# Mutating an antibody Fv against a bacterial DUF3253 protein

The target is a bacterial DUF3253 domain-containing protein.

Target sequence: MPDSGKISSAIDELLAERNEGATICPSEVARALGGDTWRDLMQPVREVAAARAERGDLTVTRRGEGVDARNPGGPIRLGRPRPGP

Starting heavy (HC) and light (LC) chains, each numbered sequentially: VH: EVQLQESGPSLVKPSQTLSLTCSVTGDSISSNSWSWIRKFPGNKLEYMGYIRNRGNTYYHPSLKSRISITRDTSKNQYYLQLNSVTTEDTATYYCARRSLDYWGQGTSVTVSS VL: DIVLTQSPATLSVTPGDSVSLSCRASQSVGFFFHWYQQKSHESPRLLIKYATTLLSGIPSRFSGSGSGTDFTLSINSVETEDFGMYFCQQKLDDPHTFGGGTKLEIK

Predicted structure:
């Protein structure tokens, strides 16, 4: 099982592939890390995303609204935070 | 089309600070992350670090005590500072977008007395 | 640090030969693995991202395979413009690391 540092790095690398403002879902991260074993990584990915969102290093949204990545309630999107001043 | 160009001195004396500029056109530096990479004599590549769209940085652990990557968003430029250089810092230095899909031409830097 | 070991260090071939270049990671990097080409006096050029995805504009004679720890770059029917250095890279674990390179040269 990859540690939280590897999961965090995977999120950053997949976002770096996208245009500003674009988002990814947790399953993209899990599949790129674990291939066929991706389902086991879904909860760890959500936990890393939540911790990063609390620090302001990642956005987590559901239907465009900010949410806690750990909360049940449907698909979420992970995105880059807005540029700083 | 994104273009990057390195500029700075080609010769630096030991113990001095190496300062390089990367000028970017075709993309806004505040909307992406940007890296510095170097290639030593003998074809060894080293990923030195990057600056993110929010201005926070990551540095290679072996360089952390003497490296600084900064930016000027109004000039669309980002910078490398490497303090206390030695002859072992002689290399070709590249700037590149973080995904490494666009690279500058590279600039050769020699550290010598 | 994740160490990437490329083999062979040098590959001497005649144009038209098909070749495979190997890269092995000291720990799993999943699919966070890339291949670069660098010709003399040029900057590195990204060929293949995420182990298998060929970048636009790269000839179809190049392909990548593998995941985790064992990765292969294949060139079907080498052309004269393919000679140069090939580097692998992992971007899963900090620091991001490169392999030592394989030199593809004319026999």
């Amino acid at each position: 099982m990859p540690d939280s540092g590897k999961i965090s790095s995977a999120i950053d690398e997949l976002l770096a592939e996208r245009n500003e403002g674009a988002t990814i879902c947790p399953s993209e991260v899990a599949r790129a890390l674990g291939g066929d074993t991706w389902r086991d990584l879904m909860q760890p990915v959500r936990e890393v995303a939540a911790a990063r969102a609390e620090r302001g290093d990642l956005t987590v949204t559901r239907r465009g609204e900010g949410v806690d990545a750990r909360n049940p309630g449907g698909p979420i999107r992970l995105g880059r935070p807005r540029p700083g001043p | 089309e994104v273009q990057l160009q390195e500029s700075g001195p080609s010769l630096v004396k030991p113990s001095q600070t190496l300062s390089l500029t990367c000028s970017v056109t075709g993309d806004s530096i505040s909307s992406n992350s940007w890296s510095w990479i170097r290639k030593f004599p003998g074809n060894k590549l080293e990923y030195m670090g990057y600056i993110r769209n929010r201005g926070n940085t990551y540095y290679h652990p072996s360089l952390k005590s003497r490296i600084s990557i900064t930016r000027d968003t109004s000039k669309n430029q980002y910078y490398l500072q490497l303090n206390s250089v030695t002859t072992e810092d002689t290399a070709t230095y590249y700037c590149a977008r973080r995904s490494l899909d666009y690279w500058g031409q590279g600039t050769s830097v020699t550290v010598s007395s | 640090d994740i160490v990437l070991t490329q083999s062979p260090a040098t590959l001497s071939v005649t144009p038209g030969d098909s070749v495979s270049l190997s890269c092995r990671a000291s720990q799993s990097v999943g699919f966070f693995f890339h291949w670069y080409q660098q010709k003399s006096h040029e900057s590195p050029r990204l060929l293949i991202k995420y182990a298998t995805t060929l970048l636009s504009g790269i000839p179809s004679r190049f392909s990548g395979s593998g995941s985790g720890t064992d990765f292969t770059l294949s060139i079907n029917s080498v052309e004269t413009e393919d000679f140069g250095m090939y580097f692998c890279q992992q971007k899963l674990d900090d620091p991001h690391t490169f392999g030592g390179g394989t030199k593809l040269e004319i026999k």

All structures and binding outcomes here are computer predictions, not measurements.

## Trial 1: HC R54->N, LC F32->L and LC D94->W

With these mutations, the complex is predicted to be far less stable. In the parent, LC F32 in CDR-L1 nestles among target A10, E13, L14, A32 and L33. HC R54 rests on target P81, and LC D94 grazes target S9. The variant cannot be placed reliably. Leucine may underfill the largely nonpolar site, but any of the mutations could be responsible.

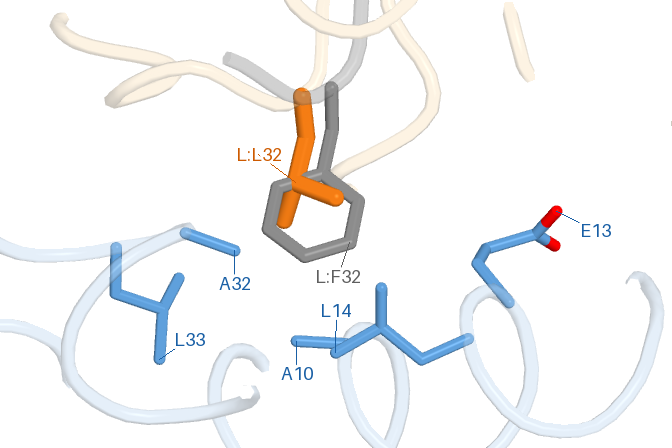
LC F32->L beside target A10, E13, L14, A32 and L33, with the old side chain gray, the new one orange and target residues blue. Throughout, dashed lines are the polar contacts of just the one model drawn; some don't hold up in repeat predictions, and the text doesn't count them.

## Trial 2: HC R54->Q and LC L92->M

This variant loses heavily to the parent on predicted affinity. LC L92 in CDR-L3 normally lies against target K6, A10 and L33, its backbone hydrogen-bonding to S9. No dependable binding geometry emerges, so the cost of flexible methionine cannot be separated from that of losing the arginine.

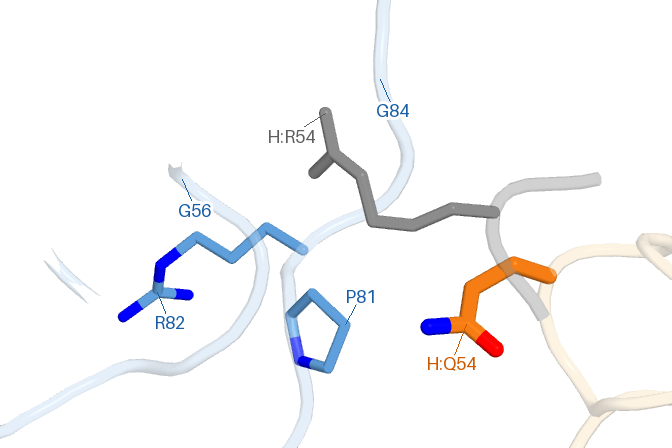
HC R54->Q near target G56, P81, R82 and G84.

## Trial 3: HC S30->N, LC G30->N and LC F32->A

The computed effect on binding is strongly unfavorable. HC S30 only brushes target P83, and LC G30 only brushes target A32 and L33. Removing the well-packed LC F32 ring is the likeliest cause, although this remains an inference because the variant's placement is uncertain.

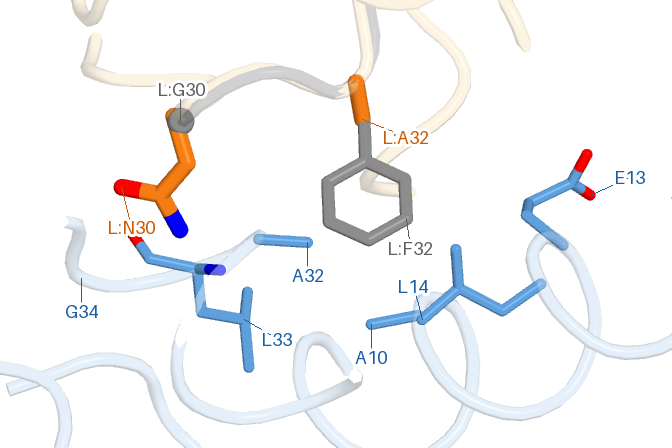
LC F32->A and G30->N, overlaid on the parent's pose, near target A10, E13, L14, A32, L33 and G34.

## Trial 4: HC N53->Q, HC R98->K and LC L92->A

These mutations greatly weaken predicted binding. In the parent, HC N53 hydrogen-bonds to the target P81 backbone, and HC R98 in CDR-H3 forms a salt bridge with target E13. Both replacements alter the reach of a polar group, while alanine removes most of LC L92's nonpolar surface. No credible complex is available to apportion the loss.

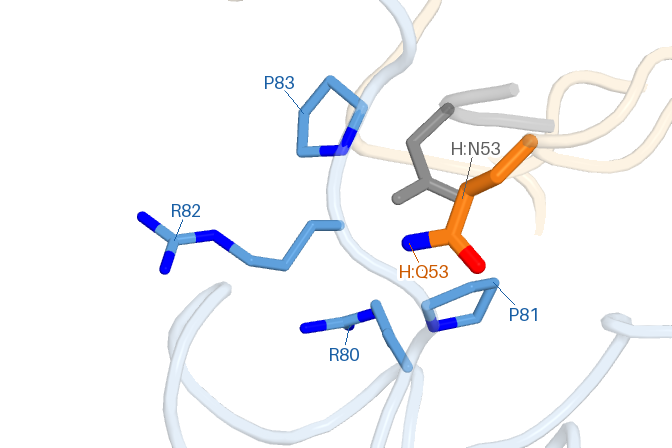
HC N53->Q near target R80, P81, R82 and P83.

## Trial 5: HC S31->H

Placed in the parent, this mutation leaves predicted binding about where it was. The CDR-H1 serine touches target E20. Histidine keeps that contact, hydrogen-bonds to E20 and adds a backbone hydrogen bond to target R80. Such bonds may only repay the cost of displacing water. The parent is retained.

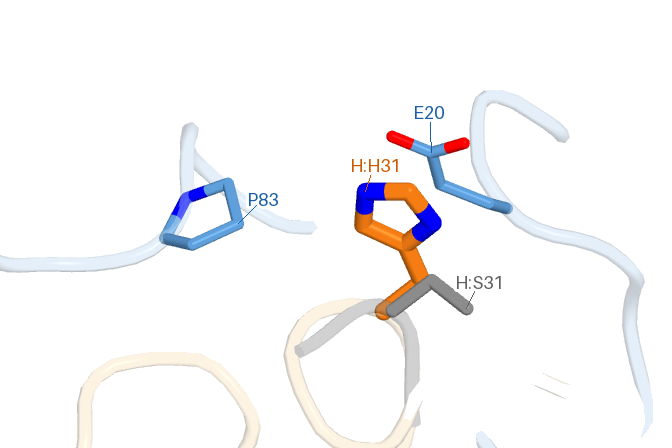
HC S31->H near target E20 and P83.

## Trial 6: LC F31->L

With leucine in place, predicted binding is stronger than the parent's. Both residues lie against target A32 and share a backbone-to-backbone hydrogen bond with it, so the ring appears unnecessary. Elsewhere, LC D93 gains a salt bridge to target K6. The smaller side chain may let the loop settle better, though the local contacts do not explain the gain. This variant becomes the parent.

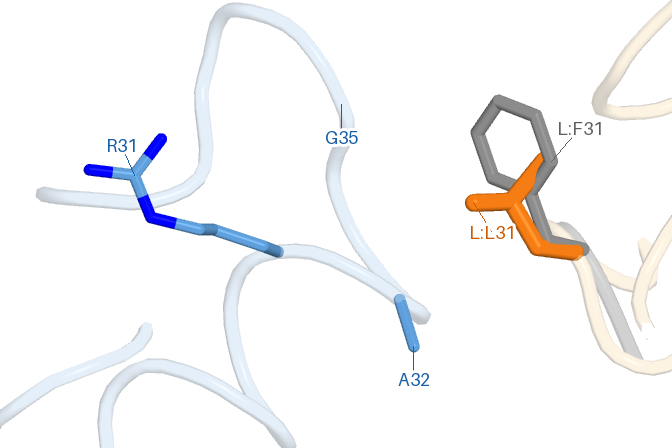
LC F31->L near target R31, A32 and G35.

## Trial 7: HC S30->T and LC D93->L

The pair is predicted to make the complex more stable. HC T30 has no persistent target contact. LC L93 gives up the salt bridge to target K6 but still packs against it, as leucine can along a lysine's hydrocarbon stem. LC S28 gains a backbone hydrogen bond to K6, and LC L92 now packs against target S9.

Meanwhile, HC R52 loses its salt bridge to target D12, and HC R54 leaves target G56 and P81. Better light-chain packing may outweigh these losses, but neither mutation is tested alone. Both are carried forward.

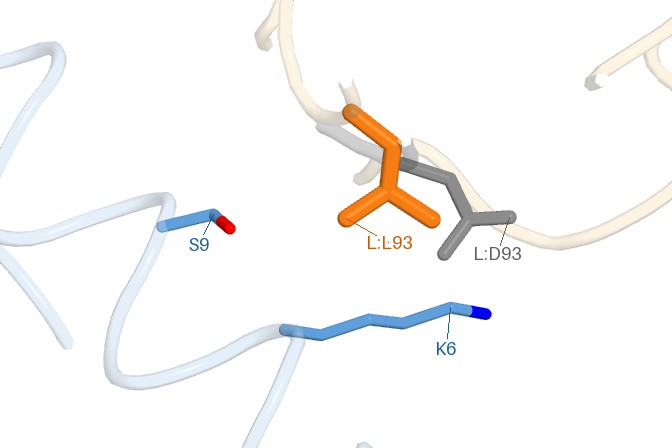
LC D93->L near target K6 and S9.

## Trial 8: LC G30->L, LC F32->N and LC Y50->F

This variant falls far behind the new parent on predicted affinity and has no trustworthy docked structure. LC Y50 in CDR-L2, which lies over target L14 and E17, loses only its hydroxyl, while LC position 30 gains bulk. Putting a small polar amide into the LC F32 site is plausibly the most damaging change.

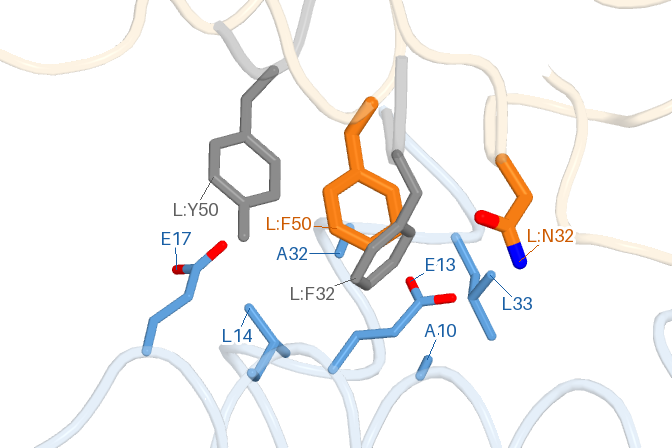
LC F32->N and Y50->F near target A10, E13, L14, E17, A32 and L33.

## Trial 9: LC Y50->D

The predicted effect on binding is roughly neutral. Aspartate gives up the packing on target L14 and E17 and puts negative charge near E17. LC D94 also comes near the like-charged target E13. A salt bridge gained between framework LC K49 and target E17 may compensate. The parent keeps its tyrosine.

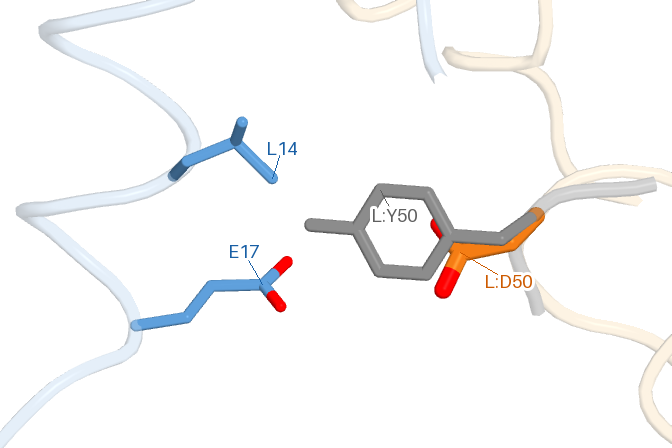
LC Y50->D near target L14 and E17.

## Trial 10: LC G30->P, LC L31->R and LC K91->M

Together, these mutations sharply weaken computed binding. LC P30 packs against target L33, but LC R31 loses the backbone hydrogen bond to target A32 and only skims target R31 and A32. LC M91 still touches target E13 but, being uncharged, cannot keep the salt bridge. Either lost interaction could matter, as could proline's constraint on the loop.

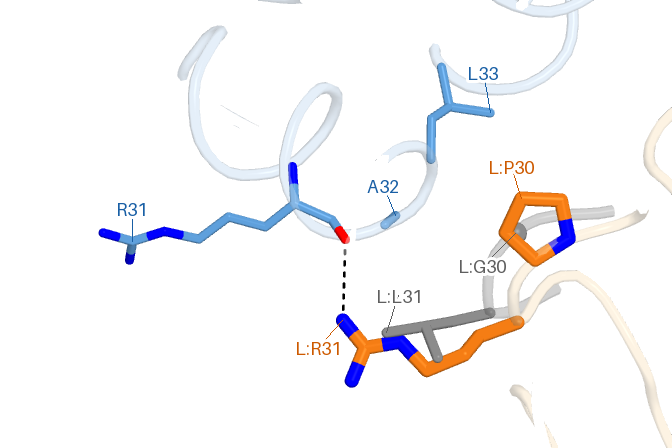
LC L31->R and G30->P near target R31, A32 and L33.

## Trial 11: LC F32->R

This single mutation shifts predicted binding very unfavorably, leaving no convincing bound arrangement. Although target E13 offers a nearby negative charge, the rest of the site is alanine and leucine. A flexible, charged side chain probably cannot replace the ring's packing. All the replacements tried here, whether smaller, polar or charged, fit a preference for a large nonpolar group.

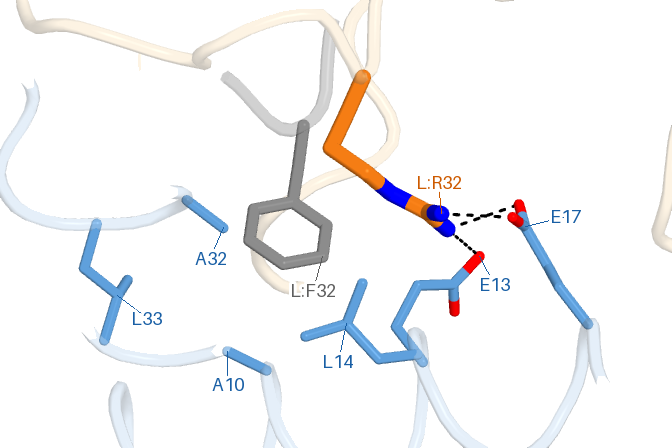
LC F32->R near target A10, E13, L14, E17, A32 and L33.

## Trial 12: HC R54->Q, LC L31->K and LC L93->D

With these mutations, predicted binding is weaker than the parent's, and the antibody shifts on the target. In the current parent, HC R54 forms a salt bridge with target E20 and touches P83, whereas glutamine only rests on P81. LC K31 keeps the backbone bond to target A32 but loses the packing.

LC D93 recovers its salt bridge to target K6, and HC R52 and LC K49 gain bridges to target D12 and E17. These apparently fail to offset the losses, which include the LC S28 and HC N53 hydrogen bonds to target K6 and E20, respectively.

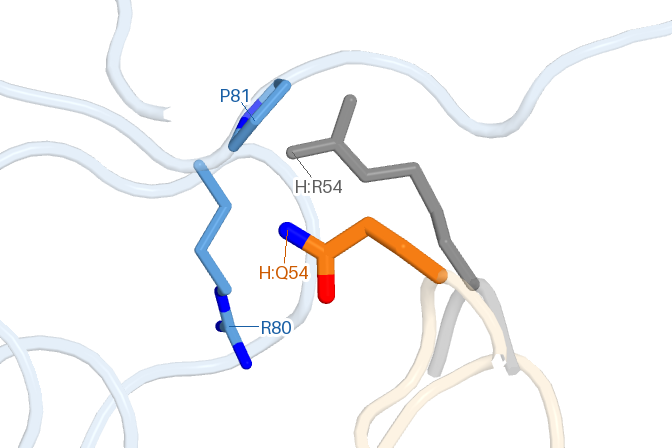
HC R54->Q near target R80 and P81, with the parent overlaid on the new pose.

## Trial 13: HC R54->S and LC L92->V

The modelled complex becomes much less stable, and the antibody again shifts. HC S54 hydrogen-bonds to target D57 instead of pairing with E20. LC V92 reaches only target K6, losing S9, A10 and L33, and LC L31 no longer packs against target A32. Both new side chains may be too short to hold the parent's arrangement.

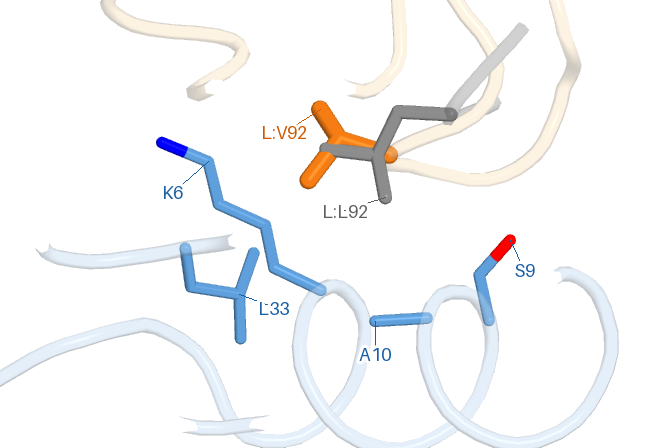
LC L92->V near target K6, S9, A10 and L33.

## Trial 14: HC N53->R, LC Y50->L and LC L93->N

This variant loses to the parent on predicted affinity. HC N53 now hydrogen-bonds to target E20, but arginine instead lies against target R80, bringing positive charges together. LC L50 keeps target L14 but loses E17, and LC N93 scarcely reaches target K6. Repulsion and reduced packing may both contribute.

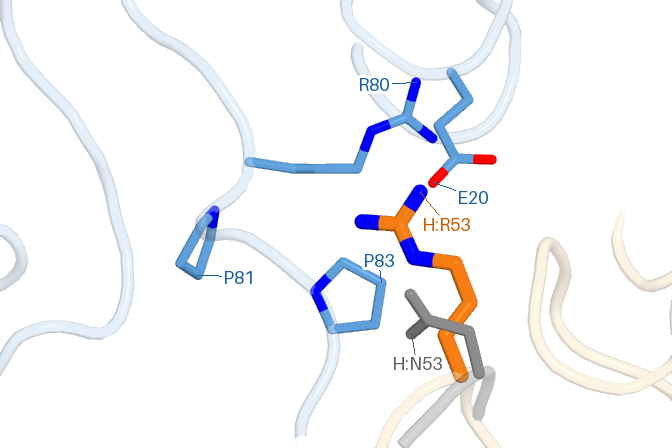
HC N53->R near target E20, R80, P81 and P83, with the parent overlaid on the new pose.

## Trial 15: HC R54->D and HC R98->Y

The computed effect on binding is unfavorable. HC D54 makes no lasting target contact, forfeiting the salt bridge to target E20 and the packing on P83. HC Y98 trades a salt bridge with target E13 for a hydrogen bond and packs against E13 and A16. Since tyrosine stays engaged, the charge reversal at HC 54 is the likelier liability.

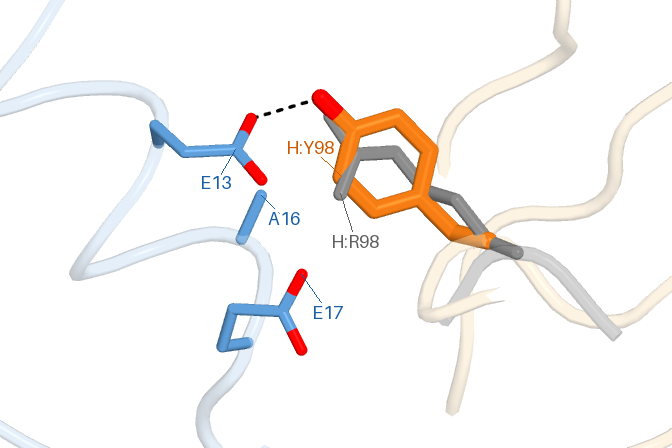
HC R98->Y near target E13, A16 and E17.

## Trial 16: HC N32->R, HC N53->S and HC R98->Y

These mutations strengthen predicted binding. HC N32 has no stable target contact, whereas the longer arginine hydrogen-bonds to target N19 and the E17 backbone. HC S53 keeps the hydrogen bond to target E20 and also packs against it. HC Y98 hydrogen-bonds to target E13 and covers E13, A16 and E17.

HC S31 also gains a backbone-to-backbone bond with target E20, and LC Y50 a hydrogen bond to target E17. Tyrosine at HC 98 thus fits an improved design when HC R54 is retained, although no single mutation can be credited. All three are kept.

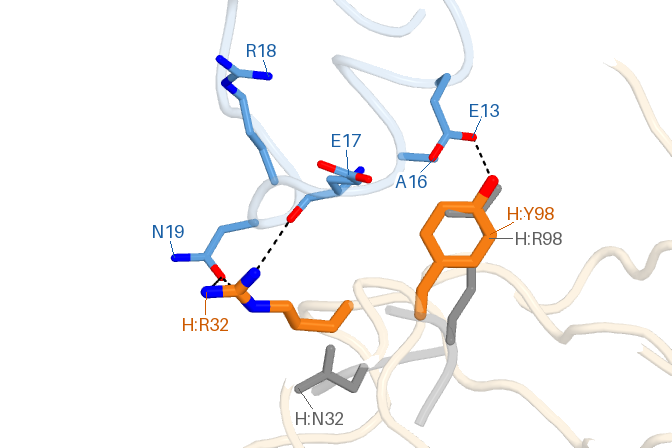
HC R98->Y and N32->R near target E13, A16, E17, R18 and N19.

## The resulting design

The best design comes from trial 16 and carries HC S30->T, N32->R, N53->S and R98->Y with LC F31->L and D93->L. It is predicted to bind far better than the starting antibody, and its interface is modelled with confidence.

Its sequences are: VH: EVQLQESGPSLVKPSQTLSLTCSVTGDSITSRSWSWIRKFPGNKLEYMGYIRSRGNTYYHPSLKSRISITRDTSKNQYYLQLNSVTTEDTATYYCARYSLDYWGQGTSVTVSS VL: DIVLTQSPATLSVTPGDSVSLSCRASQSVGLFFHWYQQKSHESPRLLIKYATTLLSGIPSRFSGSGSGTDFTLSINSVETEDFGMYFCQQKLLDPHTFGGGTKLEIK

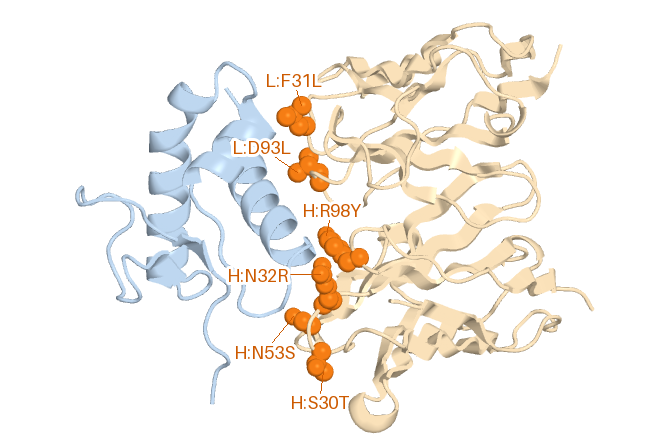
The final complex, with the target pale blue, the antibody pale orange and side chains differing from the start shown as orange spheres.

## What the target favors

The predictions favor nonpolar light-chain packing on the target's helices. The clearest preference is for phenylalanine at LC 32, among target A10, L14, A32 and L33. Leucine is favored at LC 31 against target A32 and, on evidence from combined mutations, at LC 92 and 93 around target K6.

Along the target's acidic stretch, the predictions favor hydrogen-bond donors and well-placed positive charges. LC K91 pairs with target E13 and E17, while HC Y98 both covers E13 and bonds to it. HC R32 reaches target E17 and N19, and HC S53 and R54 engage target E20. HC 31 and LC 50 each tolerate the one substitution tested alone.

The change most clearly to avoid is replacing LC F32. Variants that replace HC R54 or LC L92, put positive charge at LC 31 or HC 53, or remove the LC K91 charge also fare worse, though always alongside other mutations. An added hydrogen bond or salt bridge does not by itself ensure better predicted binding.